# A nanobody against a DUF3055 protein: reading an interface one mutation at a time

The target is a DUF3055 domain-containing protein from Jeotgalicoccus, and the sequence here may be one domain of it. The binder is a nanobody, a single antibody domain that usually reaches its target through three loops: CDR1, CDR2 and CDR3. Residues are numbered sequentially along each chain, not by an antibody scheme.

Target sequence: MKNLYLYDDEENSAVRFVGIAGDYGRYDLTVVHTTKFFGKTLVLNMQNNKFSIMGPDDLEEPGYVEFALDLNENQAAEVKDFLNQVLSPGWFSE

Starting binder, the first baseline: QVQLVETGGGLVQPGGSLRLSCTASGFTDDIYDITWYRQAPGKQRELVAVIFIIFNATNYTDSVRGRFTISRDNTKNMVYLQMNSLKPEDTAVYYCNVNRSKSWGQGTQVTVSS

Here is the predicted structure of the unmutated complex.
């Protein structure tokens, strides 16, 4: 091994960079669809460097999006509207 | 699902410290996060801290940030919650959870008496 890696994985993934203008703020999100997290999606809040690995069930957990992305209740509701469209298993690309 | 056993709770004075442990029992499948929750009597269970195992990255609820530290011991397959500067409002049963599953352990009681 030429370098000391703790890991070094590569895949082709769909990545979305999304800016959302809502009533309670703007949201600059990066969404990474990957096989690495067992059907869950990596979601990054680019404004505050917070991230989480999320699936549809996590959107239903009270307070989780607020906790994970450092958003208040109103902001989290707006972000959930977007994330429900992206994290749903039913939207899985064909 | 892996069952995690919580230990380390107890009775402490305000300003004191405790270290909670979360120990895996049985076979562990792919673990991507471990989360601490707490539940005070008559209240809903709330998020406290998370560690994302792959990235060794952490996050905390605001009320504990700077006082609590979640960490991992790779050699013992254990996750800890170091709780410093404890306040009466930290009194609760503390639970750890793997991959935010619906399976819960018994928890460990933390009591901070004024």
């Amino acid at each position: 091994m030429k370098n000391l890696y703790l890991y070094d994985d590569e895949e082709n993934s769909a990545v979305r960079f999304v800016g959302i203008a809502g009533d309670y703020g703007r949201y600059d999100l990066t969404v990474v669809h990957t096989t690495k997290f067992f059907g869950k999606t990596l979601v990054l809040n680019m404004q505050n460097n917070k991230f989480s690995i999320m699936g549809p069930d996590d959107l239903e957990e009270p307070g989780y999006v607020e906790f994970a992305l450092d958003l208040n209740e109103n902001q989290a509701a707006e972000v959930k509207d977007f994330l429900n469209q992206v994290l749903s298993p039913g939207w899985f690309s064909e | 699902q892996v069952q995690l056993v919580e230990t380390g709770g107890g009775l402490v004075q305000p300003g004191g410290s405790l270290r909670l442990s979360c120990t895996a029992s049985g076979f562990t499948d792919d673990i991507y996060d471990i989360t601490w929750y707490r539940q005070a009597p008559g209240k809903q269970r709330e998020l406290v801290a998370v560690i994302f195992i792959i990235f060794n990255a952490t996050n905390y609820t605001d009320s504990v940030r700077g006082r609590f530290t979640i960490s991992r011991d790779n050699t013992k397959n254990m996750v800890y919650l170091q709780m410093n500067s404890l306040k009466p409002e930290d009194t609760a049963v503390y639970y750890c959870n793997v991959n935010r599953s619906k399976s819960w352990g018994q928890g460990t009681q933390v009591t901070v008496s004024s």

The site on the target is greasy at its center and charged around it. F37, F38, L42, F51, I53, Y64 and F67 offer hydrophobic and aromatic surface. Lysines K36, K40 and K50 supply positive charge, while D9, D58, E61 and D70 supply negative charge. In the starting model, binder CDR2 covers much of the greasy surface with F52, I54, F55 and A57, CDR1 reaches F38 and K40, and CDR3 places R100 beside D58.

Every structure and every outcome below comes from computation; none has been tested at the bench. Each candidate is compared with the baseline, the best design so far.

## 1. D30→G

If D30→G is made, the binder is predicted to bind the target better. D30 sits in CDR1 and rests against target F38. Glycine has no side chain, so that contact all but vanishes. A plausible reason for the gain is that a charged carboxylate is a poor neighbor for an aromatic ring, so little of value is lost. The mutation is kept, and G30 is part of the new baseline.

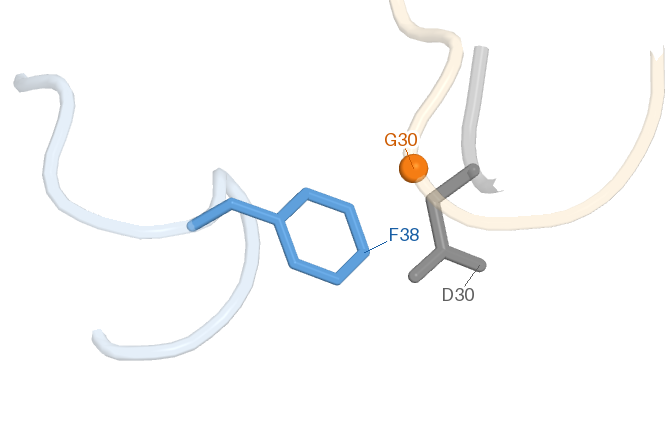
Close-up of D30→G near target F38, with the old side chain in gray, the new residue in orange and the target in blue. Dashes in these pictures mark polar contacts in a single prediction; only those that persist from model to model count as bonds in the text.

## 2. R100→D

The R100→D variant: drop; it is predicted to bind the target far worse. R100, in CDR3, forms a salt bridge with target D58, hydrogen-bonds to Y64 and to the backbone of I53, and packs against Y64. Its one awkward neighbor is K40, another positive charge. The variant has no reliably modelled placement, so its new contacts cannot be read. The likely problem is charge: aspartate cannot pair with D58 and would tend to repel it. The baseline keeps R100.

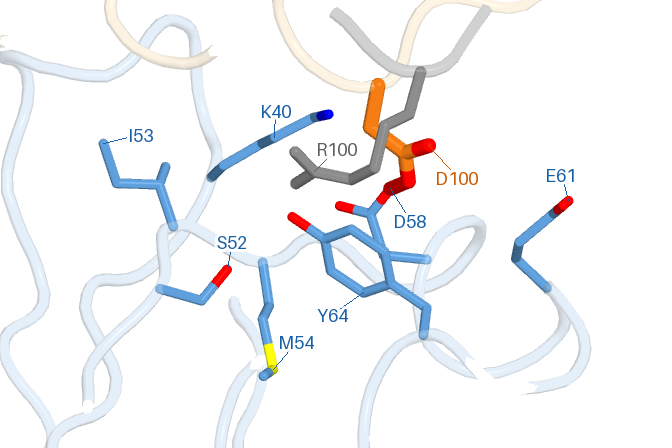
Close-up of R100→D with target residues K40, S52, I53, M54, D58, E61 and Y64.

## 3. I34→V

If I34→V were made, binding of this binder to the target would probably be compromised. I34 lies in CDR1 but has no steady contact with the target, and neither does the slightly smaller valine. The one recorded change is elsewhere: binder Y32 now also packs against target F37, which looks harmless or even helpful. The contacts therefore do not explain the loss. I34 stays.

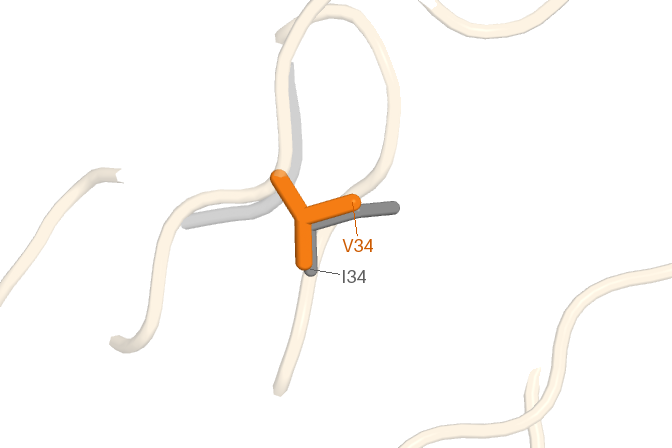
Close-up of I34→V, where no target residue is close enough to be drawn.

## 4. N59→D

Here N59→D is examined. Predicted binding to the target is greatly diminished by it. N59, in CDR2, uses its side chain to hydrogen-bond to the backbone of target F67. Aspartate gives up that bond and forms a salt bridge with K50 instead. Nearby, the backbone of I54 gains a hydrogen bond to Y7, and binder D62 no longer sits close to the like-charged D70. Even with these apparent gains the candidate falls far behind, which suggests that the neutral amide's bond to F67 is hard to replace. N59 stays.

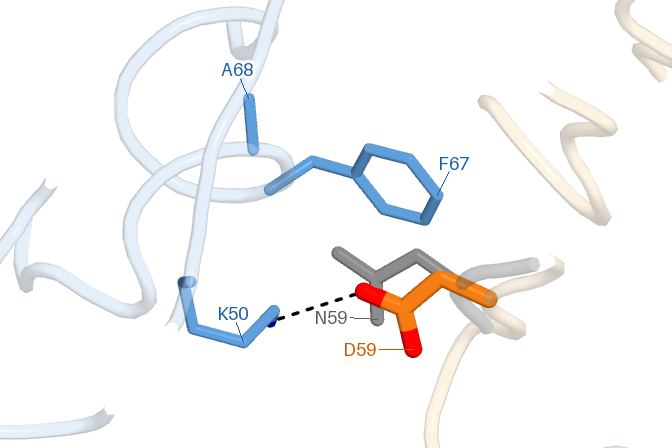
Close-up of N59→D with target residues K50, F67 and A68.

## 5. R100→V

Comment attached to R100→V: predicted to hurt binding badly. This is the CDR3 arginine again, with its salt bridge to D58 and its hydrogen bonds to Y64 and the I53 backbone. Valine is short and uncharged, so it can make none of these through its side chain. The model does not settle on a dependable arrangement, and the replacement contacts remain unknown. Losing the positive charge opposite D58 is a reasonable explanation, and it fits the aspartate result too. The baseline is unchanged.

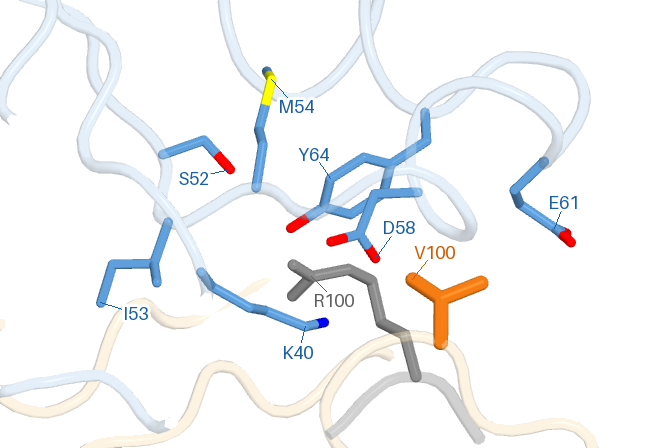
Close-up of R100→V with target residues K40, S52, I53, M54, D58, E61 and Y64.

## 6. F52→M

If F52→M is made, the binder is predicted to bind the target far worse. F52, in CDR2, packs against target F51, S52 and I53. Methionine is also hydrophobic, but it keeps only the contact with F51. The probable cost is the broad, flat aromatic surface, which a flexible chain does not reproduce here. F52 stays.

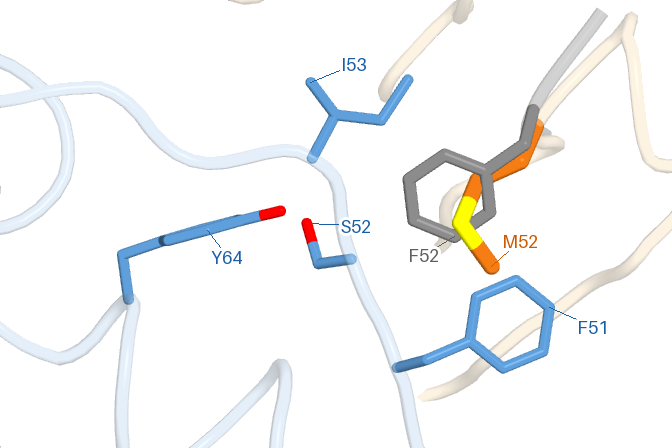
Close-up of F52→M with target residues F51, S52, I53 and Y64.

## 7. A57→I

The A57→I variant: drop; it is predicted to bind the target worse. A57, in CDR2, packs against target F51, and the bulkier isoleucine does the same. Elsewhere, Y32 gains a contact with F37, and binder D62 moves out of the neighborhood of D70. Nothing in this list accounts for the loss. Extra bulk may strain a snug spot, but that is only a guess. A57 stays.

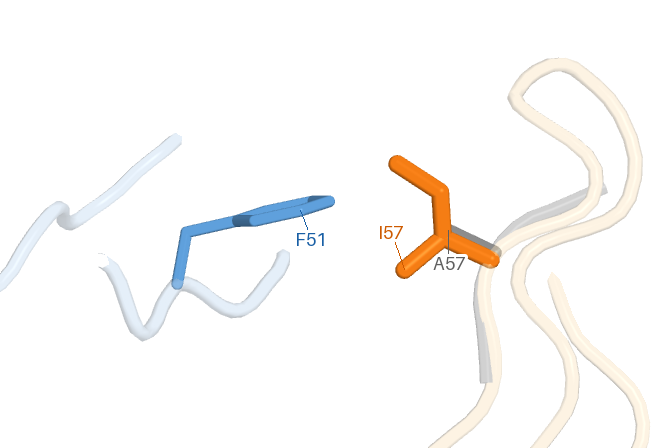
Close-up of A57→I with target residue F51.

## 8. N59→Y

If N59→Y were made, binding of this binder to the target would probably be severely compromised. The asparagine's hydrogen bond to the F67 backbone goes. Tyrosine packs against K50, F51, F67 and A68 and hydrogen-bonds to the backbone of F51. Other contacts shift: Y32 reaches F37, F55 trades F37 for L42, and binder K102 forms a salt bridge with D57. The contact list grows while the prediction drops, a useful warning against counting contacts. As with aspartate, the lost bond to F67 is the likeliest culprit. N59 stays.

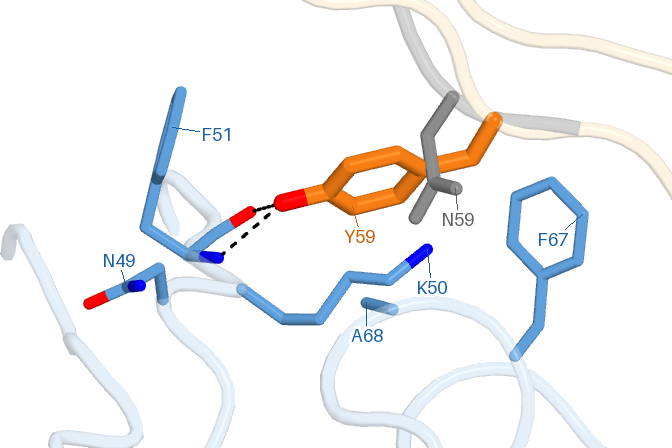
Close-up of N59→Y with target residues N49, K50, F51, F67 and A68.

## 9. R100→I

Here R100→I is examined. Predicted binding to the target is greatly diminished by it. Isoleucine is larger than valine but equally unable to pair with D58 or replace arginine's side-chain hydrogen bonds. Its own contacts cannot be judged, because the modelled complex is not trustworthy. Added greasy bulk does not appear to make up for the missing charge. R100 stays.

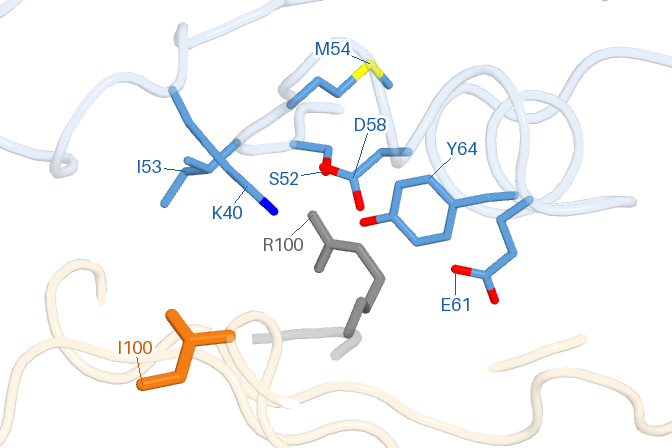
Close-up of R100→I, laid onto the earlier design's pose, with target residues K40, S52, I53, M54, D58, E61 and Y64.

## 10. N99→Y

Comment attached to N99→Y: predicted to hurt binding badly. N99 is R100's neighbor in CDR3 and only grazes target K40, so little contact is at stake. With tyrosine, the model offers no placement firm enough to interpret. A much larger side chain may not fit beside K40, or may disturb the loop that carries R100, but the contacts cannot decide. N99 stays.

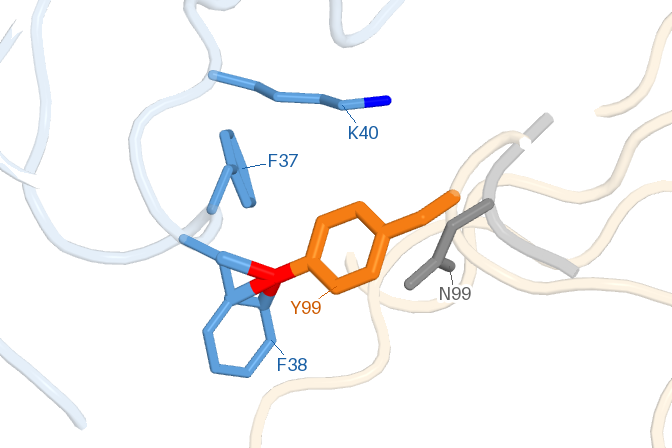
Close-up of N99→Y with target residues F37, F38 and K40.

## 11. F55→I

If F55→I is made, the binder is predicted to bind the target far worse. F55, in CDR2, packs against target F37 and F51. Isoleucine is hydrophobic but not aromatic, and the predicted complex is too uncertain to show what it touches. The loss is consistent with a need for a ring against these two phenylalanines. F55 stays for now.

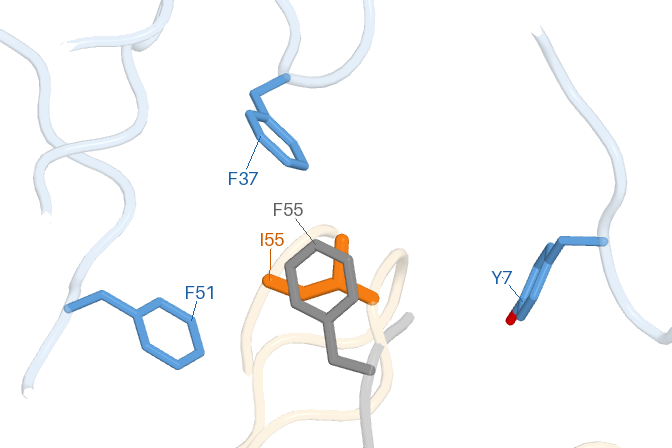
Close-up of F55→I with target residues Y7, F37 and F51.

## 12. Y32→F

The Y32→F variant: drop; it is predicted to bind the target worse. Y32, in CDR1, packs against target K40 and I53 and hydrogen-bonds to K40. Phenylalanine differs only in lacking the hydroxyl. It packs against F37, F38, K40 and I53, and F55 gains L42, but the hydrogen bond to K40 is gone. That lost polar contact probably outweighs the added packing. Y32 stays.

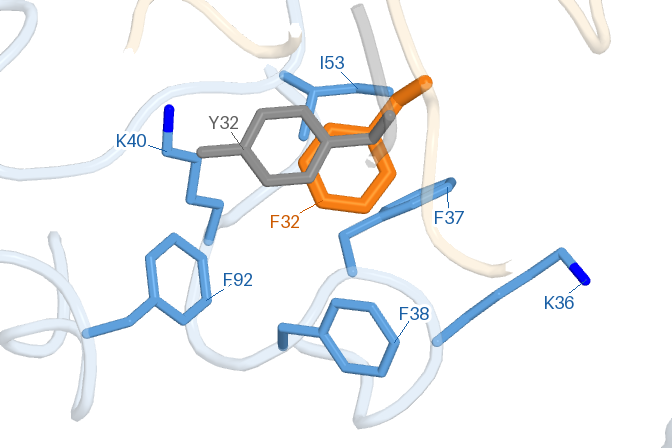
Close-up of Y32→F with target residues K36, F37, F38, K40, I53 and F92.

## 13. N59→F

If N59→F were made, binding of this binder to the target would probably be severely compromised. Phenylalanine has no polar group with which to hydrogen-bond to the F67 backbone. Where it goes instead is unclear, since the model is not dependable. The result agrees with the earlier candidates here: neither a charge nor a large ring stands in for the amide. N59 stays.

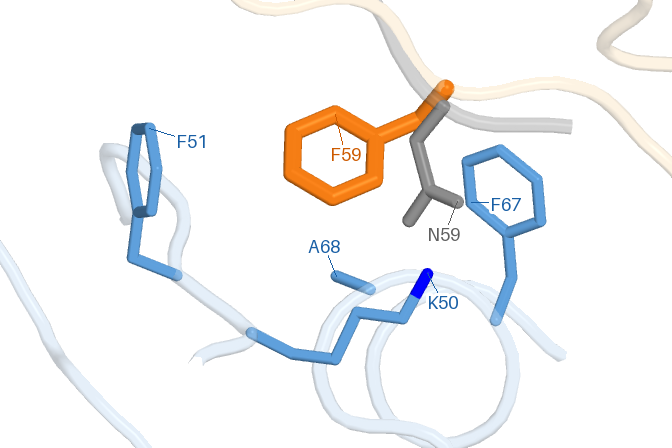
Close-up of N59→F with target residues K50, F51, F67 and A68.

## 14. F55→W

Here F55→W is examined. Predicted binding to the target is enhanced by it. Phenylalanine packs against F37 and F51; tryptophan keeps both, adds L42 and I53, and hydrogen-bonds to Y7. Y32 also gains F37, while I54 loses it. The larger aromatic surface likely suits this greasy patch, in line with the poor showing of isoleucine. The mutation is kept, and the baseline now carries G30 and W55.

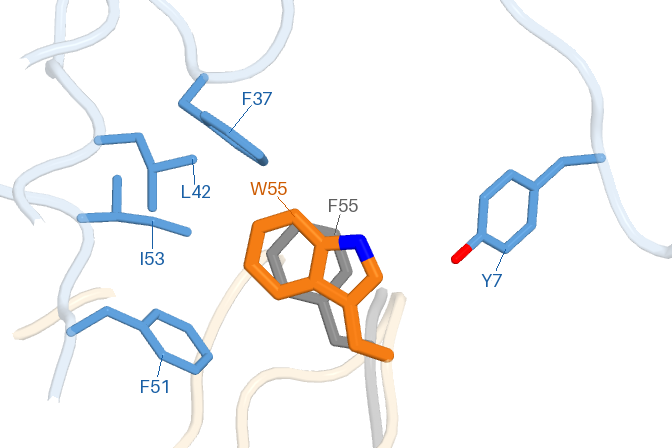
Close-up of F55→W with target residues Y7, F37, L42, F51 and I53.

## 15. F52→R

Comment attached to F52→R: predicted to hurt binding badly. F52 still packs against F51, S52 and I53 in the new baseline. Arginine would bring a positive charge to this largely hydrophobic spot, and no credible placement emerges for it. Charge in place of an aromatic ring is the probable fault. F52 stays.

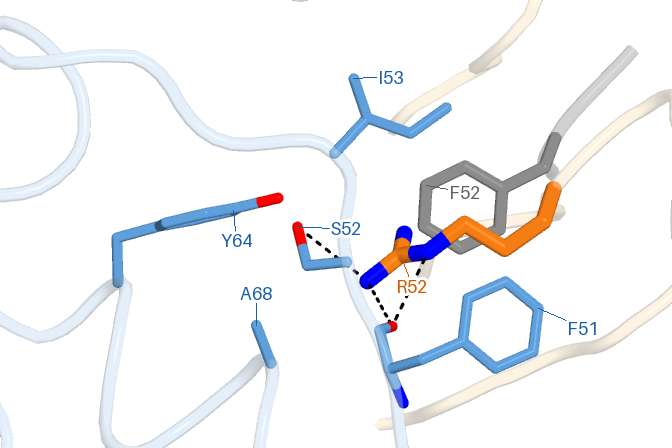
Close-up of F52→R with target residues F51, S52, I53, Y64 and A68.

## 16. N59→E

If N59→E is made, the binder is predicted to bind the target far worse. In the current baseline, N59 hydrogen-bonds to the backbone of both F67 and A68. Glutamate is longer and negatively charged, and its contacts cannot be read with any confidence. Losing the amide is again the simplest explanation, shared with aspartate, tyrosine and phenylalanine. N59 stays.

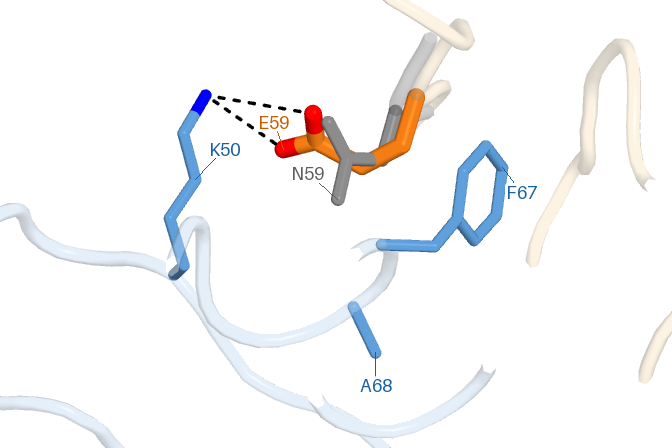
Close-up of N59→E with target residues K50, F67 and A68.

## 17. I54→Y

The I54→Y variant: keeper; it is predicted to bind the target better. I54, in CDR2, packs only against target Y7 in this baseline. Tyrosine keeps that contact, adds K36, and hydrogen-bonds to D9. In exchange, W55 loses its hydrogen bond to Y7. The gain probably comes from a side chain that can both pack and bond at the polar edge of the site. The baseline now carries G30, Y54 and W55.

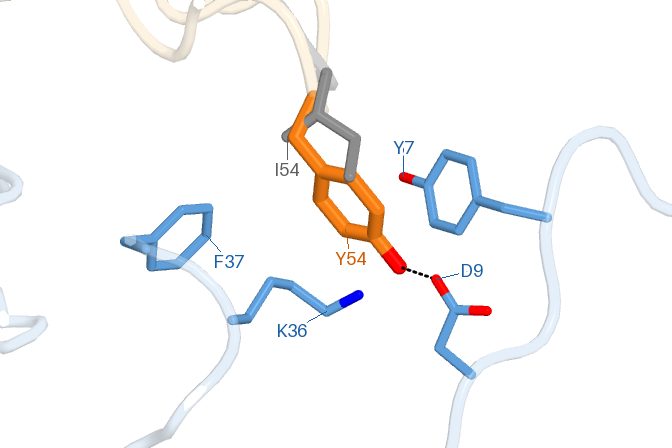
Close-up of I54→Y with target residues Y7, D9, K36 and F37.

## 18. F52→D

If F52→D were made, binding of this binder to the target would probably be severely compromised. Aspartate is small and negatively charged, a poor substitute for a ring that packs against F51, S52 and I53. Its modelled position is too doubtful to interpret. Methionine, arginine and aspartate all fail here, and what they share is the lack of an aromatic ring. F52 stays.

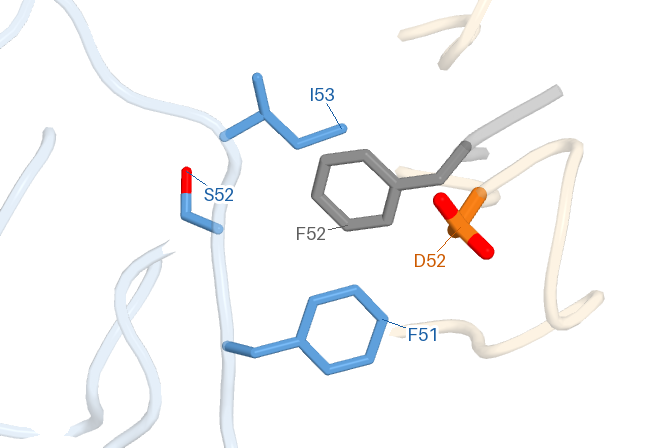
Close-up of F52→D with target residues F51, S52 and I53.

## The final design

The best design is the baseline left by I54→Y. It combines D30→G, F55→W and I54→Y, and is predicted to bind far better than the starting binder.

Final binder: QVQLVETGGGLVQPGGSLRLSCTASGFTDGIYDITWYRQAPGKQRELVAVIFIYWNATNYTDSVRGRFTISRDNTKNMVYLQMNSLKPEDTAVYYCNVNRSKSWGQGTQVTVSS

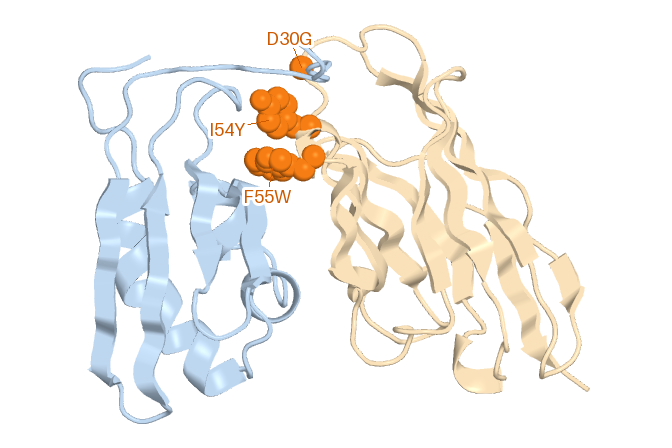
The whole final complex, with the target in pale blue, the binder in pale orange and the side chains that differ from the start shown as orange spheres.

## What this target wants from a binder

The predictions favor an aromatic CDR2 laid over the target's greasy center. Position 52 calls for phenylalanine against F51, S52 and I53; a flexible or charged side chain there costs dearly. Position 55 favors a large ring, with tryptophan ahead of phenylalanine and isoleucine far behind. Position 54, at the edge, favors tyrosine, which can pack against Y7 and K36 while hydrogen-bonding to D9.

Two polar anchors look close to fixed. Position 59 wants asparagine for the F67 backbone; acids and large rings all fail. Position 100 wants arginine, the partner of D58; neither an acid nor a small greasy residue serves. At position 32, tyrosine is favored over phenylalanine, probably for its hydrogen bond to K40.

Near F38, position 30 does better with glycine than with aspartate, though no other residue was tried. Positions 34, 57 and 99 are best left alone, for reasons the contacts do not reveal. Two like-charge pairs remain in the final model, binder D62 near target D70 and binder R65 near target K50; neither was mutated, so their cost is unknown.

The broader lesson is that more contacts need not mean a better prediction. What matters is whether a mutation preserves the few interactions on which the interface seems to depend.